# Designing a nanobody against a DUF3303 domain-containing protein

The target is a DUF3303 domain-containing protein from Alphaproteobacteria.

Target sequence: MLYHLKYVLYDDKKLAAQEYYKNMTQEERDGEFPEGVTKIARVHNSASGYGYVIVDAESHEKLHGFMMSWAPMCTFPQVEAMIDDEGLLKVI

Starting nanobody, numbered sequentially along the chain: EVQLVESGGGLVQAGESLRLSCAASGSLLRYIEPGWYRQPPGKQREGVAAINIFNRTKYAESVKGRFAISKANAKNTVYLQMNSLRPEDTAVYYCKVEDLDNEYWGQGTQVTVSS

Predicted complex (target, then binder):
């Protein structure tokens, strides 16, 4: 199931959150997308401290597990169910 | 302010095991890198193990394969399983958590490994 997410770093924590992520090793980052959640795309507005992620998640519970791992750093004010072109053709 | 209480330390013989627990007074979901540190007699405090927000673990080389960190968010508790203990592991063991601004430390628990 495809989801379009907006993340927003906490207002006064942007630089600290960016520094934390920058200082992670590759092995630490490899856990960022847990089992059952695949990154399709991610873009960042680094200056304003928000971004967008498209993920393929196997379930709502796995999607929420992914979002909650980020609780120290950000909120997700937009969580939208999406379909791709193949999915669109099945429902129109 | 979060409070951390360590337990499970003691005196053991070389080759035995201990499990340390660190109970947090609040939700562990707030913290970015729960971990264990130790201070051997007459030495500086050193990192032992940490677990990141993505549940990836890292270990000091001297404990790799013998120690295992875990956390139970439902219990707000961080664990350190210490197997195949050696006299060199003798230290005060400290639990630490941090948010993006501050670090919070427990009072420590003594682990003594006799030969």
């Amino acid at each position: 199931m495809l989801y379009h997410l907006k993340y927003v770093l906490y207002d006064d924590k942007k630089l600290a959150a960016q520094e934390y992520y920058k200082n992670m090793t590759q092995e630490e980052r490899d856990g960022e997308f847990p089992e059952g959640v695949t990154k399709i795309a991610r873009v960042h507005n680094s200056a304003s401290g928000y971004g967008y992620v498209i993920v393929d998640a196997e379930s709502h519970e796995k999607l929420h597990g992914f979002m909650m791992s980020w609780a120290p750093m950000c909120t997700f004010p937009q969580v939208e169910a999406m379909i791709d072109d193949e999915g669109l053709l099945k429902v129109i | 302010e979060v409070q951390l209480v360590e337990s499970g330390g003691g005196l053991v013989q070389a080759g035995e095991s201990l499990r340390l627990s660190c109970a947090a007074s609040g939700s562990l979901l707030r913290y970015i890198e729960p971990g264990w540190y130790r201070q051997p007699p007459g030495k500086q405090r050193e990192g032992v193990a940490a677990i990141n927000i993505f549940n990836r673990t890292k270990y000091a080389e001297s404990v790799k394969g013998r120690f295992a960190i875990s956390k139970a968010n439902a219990k707000n508790t961080v664990y350190l399983q210490m197997n195949s203990l050696r006299p060199e592991d003798t230290a005060v063991y400290y639990c630490k958590v941090e948010d993006l601004d501050n670090e919070y430390w427990g009072q420590g628990t003594q682990v003594t490994v006799s030969s």

All structures and changes in binding described here are computed predictions, not measurements.

## Design 1: N52D

The swap N52D, in the binder's CDR2, gives a large predicted loss. The original asparagine hydrogen-bonds to the backbone of target E28, whereas with aspartate the nanobody cannot be placed reliably on the target. Aspartate is similar in shape, but it lacks the amide's hydrogen-bond donor and brings a negative charge close to a glutamate. Either could explain the result. The starting sequence remains the working design.

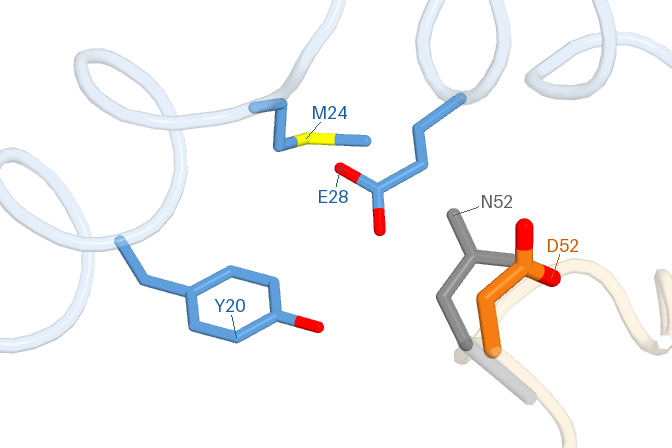
N52D with target Y20, M24 and E28; in the close-ups, the old side chain is gray, the new one orange and the target's residues blue. Only one of the repeated predictions is pictured each time, with dashes for its possible hydrogen bonds; the text goes by what most predictions agree on, which may be fewer bonds.

## Design 2: R30G

In CDR1, R30G is predicted to be neutral. Arginine and glycine both only graze target P72, suggesting that the long side chain contributes little. Nearby, binder I32 loses its backbone hydrogen bond to target Y20, while binder E33 gains a hydrogen bond to that tyrosine and binder I53 reaches target W70. These shifts bring no net advantage, and R30 stays.

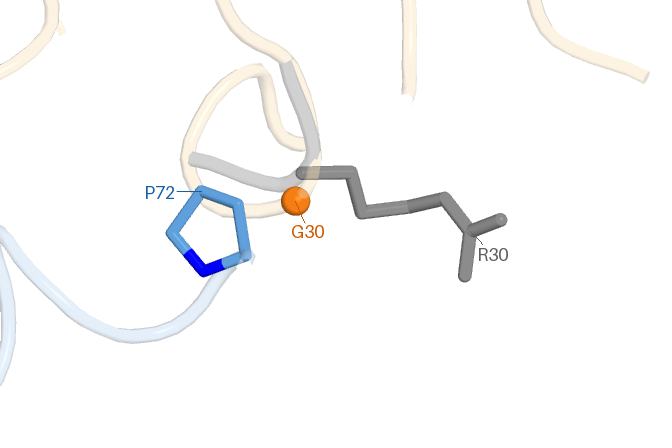
R30G shown with target P72.

## Design 3: I53M

A predicted gain follows from I53M in CDR2. Isoleucine rests against target Y20 and M73. Methionine keeps M73 but trades Y20 for W70 and P72. Its unbranched, flexible chain probably fits this nonpolar patch better, enough to outweigh the loss of the backbone hydrogen bond from binder I32 to target Y20. The working design now carries M53.

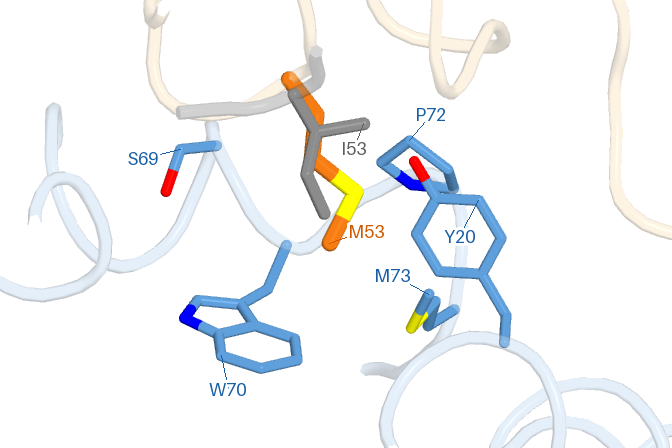
I53M among target Y20, S69, W70, P72 and M73.

## Design 4: M53R

M53R is predicted to be strongly deleterious. Methionine's contacts with target W70, P72 and M73 give way to a complex with no dependable arrangement. Arginine is also long and flexible, but its charged tip is costly to remove from water, and these nonpolar neighbors likely offer too little in return. M53 is retained.

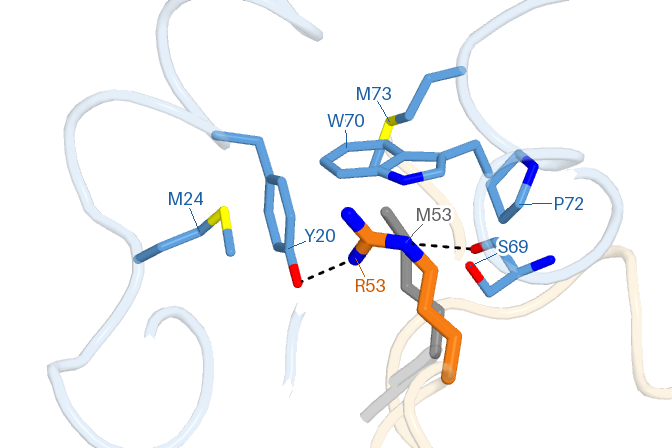
M53R with target Y20, M24, S69, W70, P72 and M73.

## Design 5: R56K

The CDR2 swap R56K produces neither a predicted gain nor a loss. In the working design, arginine hydrogen-bonds to the backbone of target E27 and lies along E28 and G31. Lysine touches the same residues without the hydrogen bond. That bond thus appears dispensable, at least when another long, positive side chain covers this acidic stretch. The working design keeps R56.

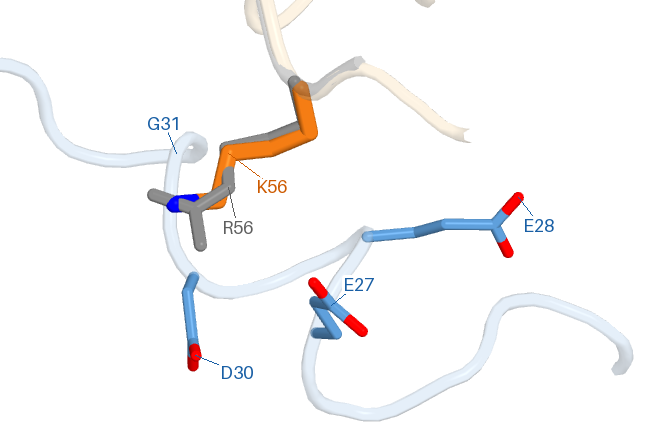
R56K beside target E27, E28, D30 and G31.

## Design 6: F54Y

F54Y, also in CDR2, brings a large predicted loss. Phenylalanine nestles among target M24, G31, E32 and W70, but the tyrosine variant has no trustworthy modelled position on the target. The two side chains differ only by a hydroxyl group. A reasonable inference is that the site has no room for it, or no partner to satisfy it once buried. F54 stays.

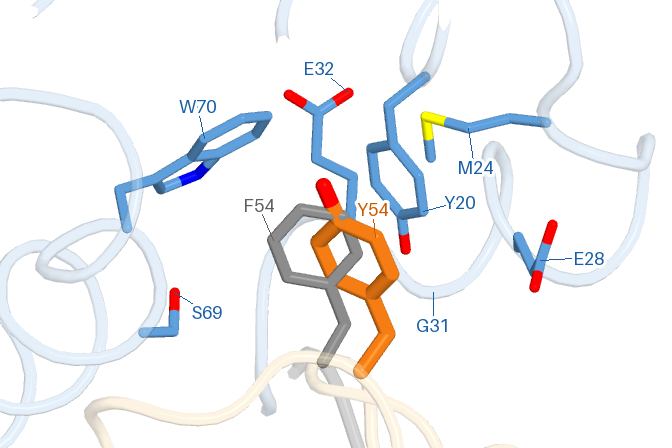
F54Y with target Y20, M24, E28, G31, E32, S69 and W70.

## Design 7: D101Y

In CDR3, D101Y is predicted to be deleterious. Aspartate forms a salt bridge with target K13. Tyrosine instead leans against that lysine and hydrogen-bonds to the backbone of target D12, while binder L100 gains contact with target Y20. The new contacts do not add up to a better design. The missing charge pair or the bulky ring could be responsible, and this swap alone cannot distinguish them. D101 is kept.

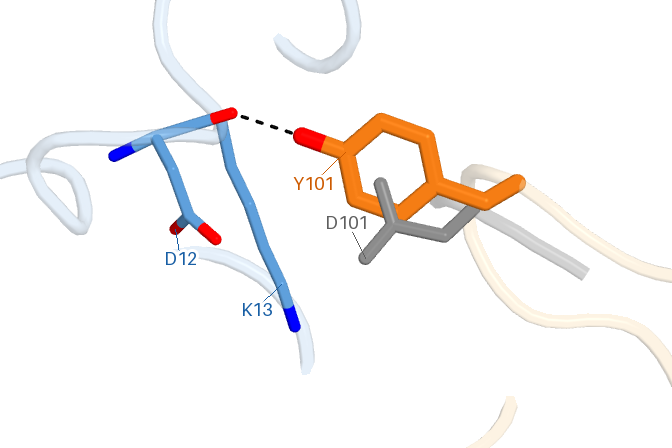
D101Y next to target D12 and K13.

## Design 8: M53N

The predicted loss from M53N is large. Asparagine hydrogen-bonds to target Y20 and the backbone of S69, but gives up methionine's contacts with W70, P72 and M73. Binder F54 and L100 pick up target S69 and Y20, respectively, while binder R56 loses target E28 and binder L100 loses target M73.

Together with the arginine result, this suggests that position 53 needs nonpolar surface, for which new hydrogen bonds are a poor substitute. Methionine remains in the working design.

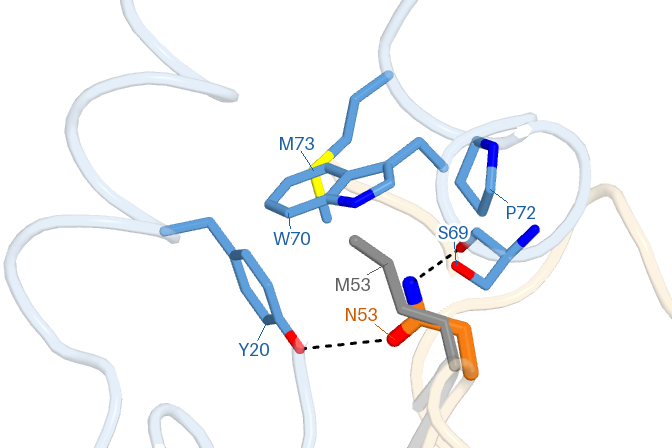
M53N among target Y20, S69, W70, P72 and M73.

## Design 9: F54D

F54D is predicted to be highly deleterious. The ring that meets target M24, G31, E32 and W70 is gone, and the modelled binding mode becomes uncertain. Aspartate is too small to fill the same space and would put a negative charge near target E32. Both poor filling and repulsion are plausible causes. The swap is not adopted.

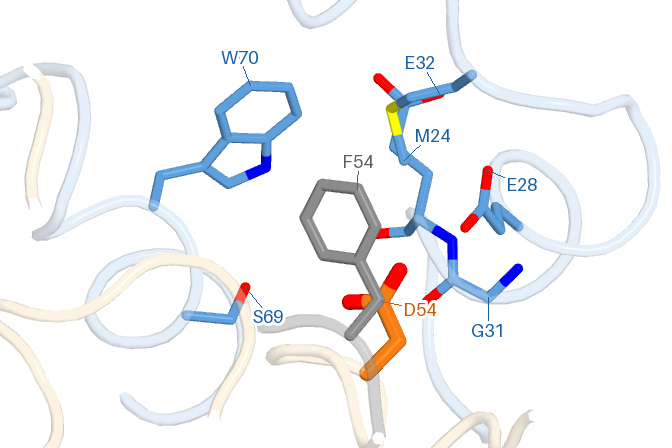
F54D, with the variant laid onto the earlier design's pose, beside target M24, E28, G31, E32, S69 and W70.

## Design 10: R56H

R56H is predicted to be neutral. Histidine preserves the hydrogen bond to the backbone of target E27 and lies against E27 and E28, although it loses G31. Because histidine is mostly uncharged at neutral pH, a full positive charge does not seem essential here. Arginine, lysine and histidine serve about equally well, and the working design continues with arginine.

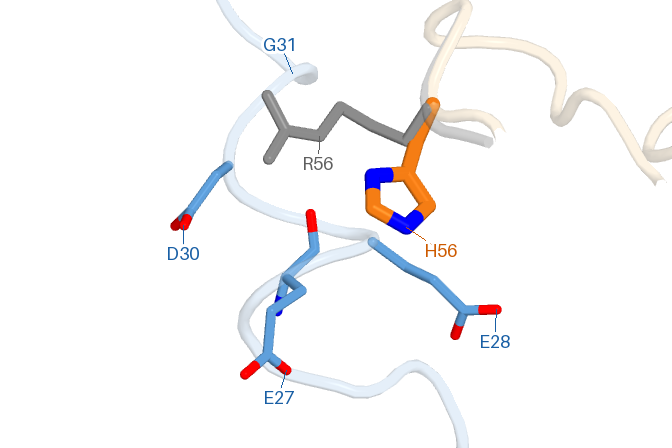
R56H beside target E27, E28, D30 and G31.

## Design 11: Y31M

The CDR1 swap Y31M leads to a predicted loss. Both tyrosine and methionine make only glancing contact with target P72. Elsewhere, binder R30 gains contact with target Y10 and P72, and binder D101 settles against target K13. These contacts do not explain the loss. The tyrosine may help hold its loop in shape, but that is conjecture. Y31 is retained.

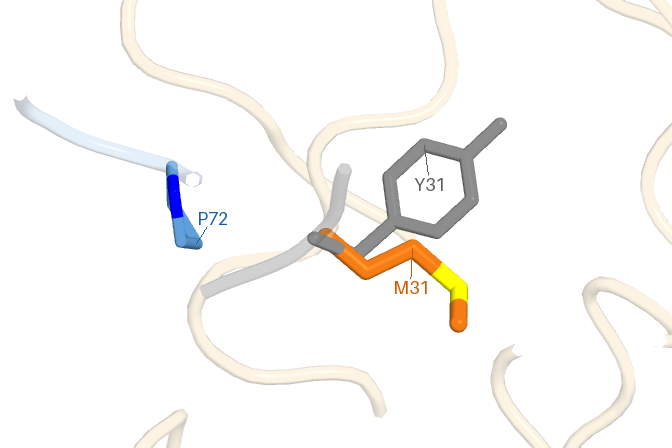
Y31M shown with target P72.

## Design 12: D101L

With D101L, predicted binding is essentially unchanged. Leucine replaces the salt bridge to target K13 with simple packing against that residue, and binder L100 gains contact with target Y20. Lysine has a hydrocarbon stem that a nonpolar neighbor can use.

This result sheds light on D101Y. Since leucine also gives up the salt bridge, tyrosine's predicted loss more likely reflects its size or shape than the missing charge alone. The working design keeps D101.

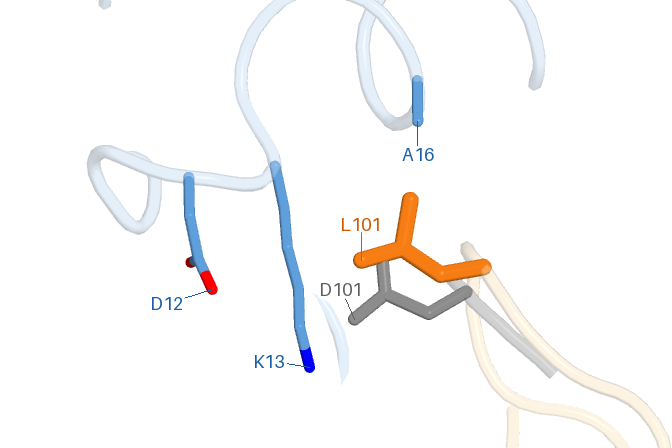
D101L with target D12, K13 and A16.

## Design 13: F54V

A large predicted loss accompanies F54V. Phenylalanine spans target M24, G31, E32 and W70, whereas valine leaves the complex without a well-defined modelled structure. Valine is nonpolar but short and branched, so hydrophobicity alone appears insufficient. With tyrosine and aspartate also disfavored, the site seems to select for the size and shape of an unsubstituted ring. F54 is kept.

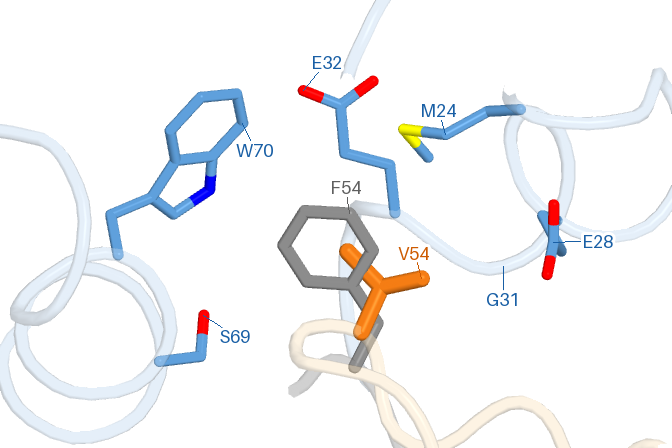
F54V with target M24, E28, G31, E32, S69 and W70.

## Design 14: I32V

I32V, in CDR1, is predicted to be beneficial. In the working design, isoleucine contacts target Y20. Valine, one carbon smaller, contacts both Y20 and P72, perhaps because trimming the side chain lets the loop sit closer. Binder L100 also reaches target Y20, but that contact appears in neutral and deleterious designs too, so it is unlikely to explain the gain alone. V32 joins M53 in the working design.

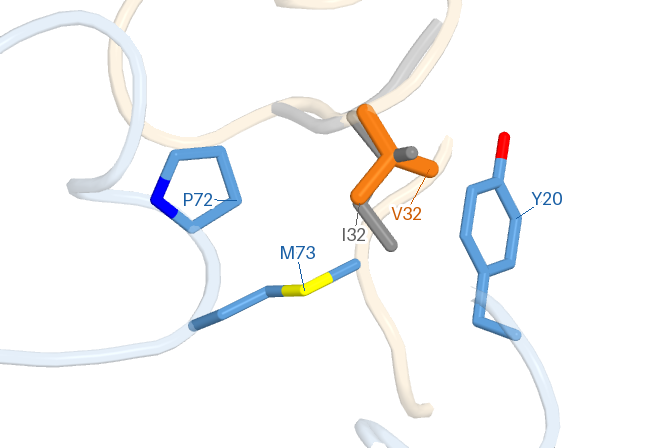
I32V near target Y20, P72 and M73.

## Design 15: L29F

The CDR1 swap L29F yields a predicted gain. Leucine and phenylalanine both lie against target M68, so no new partner accounts for the difference. Methionine often interacts well with aromatic rings, and the broader face of phenylalanine may cover it more effectively. The swap is carried forward, giving the working design L29F/I32V/I53M.

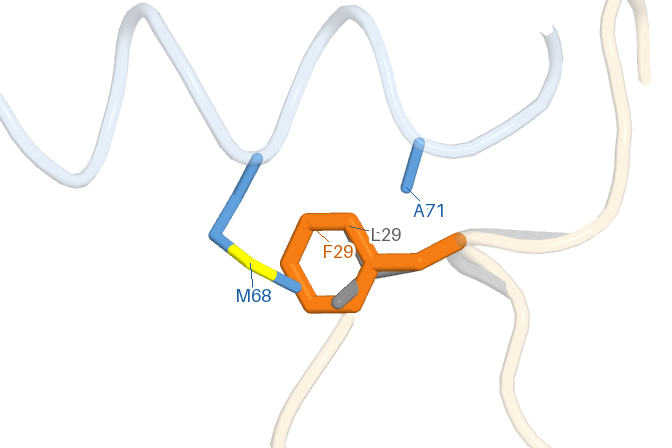
L29F with target M68 and A71.

## Design 16: E33W

In CDR1, E33W is predicted to be strongly deleterious. Glutamate sits near the like charge of target E28. Tryptophan removes that pairing and contacts target Y20 and M73. Binder Y31 also gains contact with target A71 and P72, and the backbone of binder M53 hydrogen-bonds to target Y20.

However, binder F29 loses target M68, and binder V32 loses target Y20 and P72. The large indole probably displaces CDR1, undoing contacts at two positions where swaps have helped. Relieving an apparent repulsion can cost more than it returns, and E33 stays.

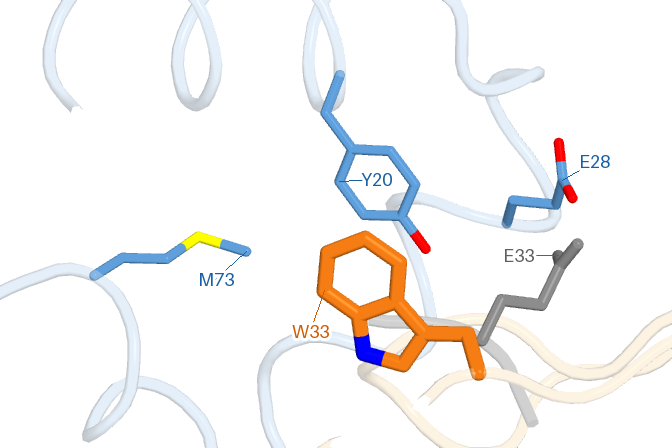
E33W with target Y20, E28 and M73.

## Design 17: D101E

The CDR3 swap D101E is predicted to be neutral. Aspartate rests against target K13 and forms a salt bridge with it, while the longer glutamate only brushes target D12 and K13. Keeping the charge does not guarantee keeping the bridge. As with leucine, its loss makes little difference, which suggests that this ion pair contributes modestly. D101 is retained.

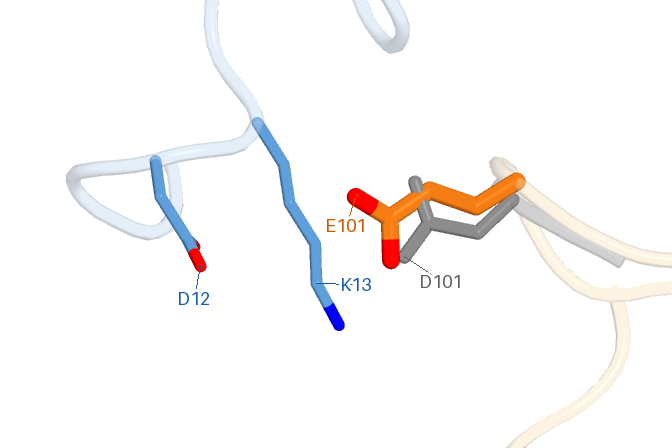
D101E next to target D12 and K13.

## The final design

The best design overall is L29F/I32V/I53M, from design 15. It shows a large predicted gain over the starting nanobody, and its interface is modelled with confidence.

Final sequence: EVQLVESGGGLVQAGESLRLSCAASGSLFRYVEPGWYRQPPGKQREGVAAINMFNRTKYAESVKGRFAISKANAKNTVYLQMNSLRPEDTAVYYCKVEDLDNEYWGQGTQVTVSS

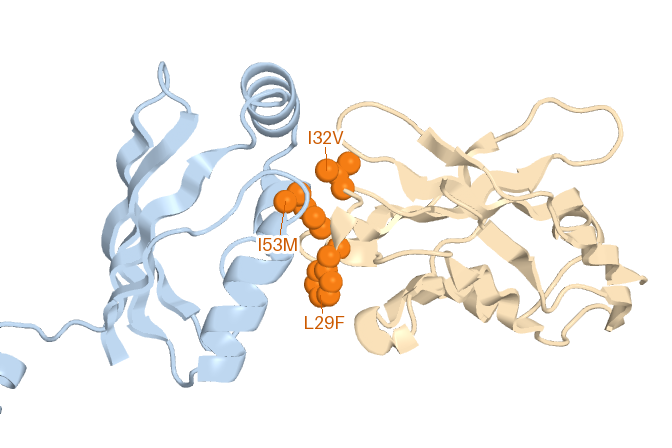
The final complex, with the target in pale blue, the binder in pale orange and the side chains that differ from the start as orange spheres.

## What this target wants from a binder

The predictions favor closely fitted nonpolar side chains in CDR1 and CDR2. Binder position 54 prefers phenylalanine, which in the final design meets target M24, R29, G31, E32 and W70. Position 53 favors a flexible, nonpolar methionine against target W70, P72 and M73. Position 32 does better with a compact valine at target Y20 and P72, and position 29 with phenylalanine at target M68.

Beside the target's acidic stretch, the predictions favor the neutral amide of binder N52 for bonding to the E28 backbone, while position 56 accepts arginine, lysine or histidine. Position 101, near target K13, tolerates aspartate, glutamate or leucine, and position 30 can do without its arginine. Binder K58 forms a salt bridge with target E28, and binder L100 covers target A16, A17, Y20 and M73, but neither position is varied here, so their preferences remain unknown.

The largest predicted losses argue against aspartate at binder position 52, charged or polar side chains at 53, a smaller or hydroxyl-bearing side chain at 54, and the bulk of tryptophan at 33. Methionine at 31 and tyrosine at 101 are also disfavored. Overall, the predictions reward refining the existing nonpolar fit and warn against new contacts that come at its expense.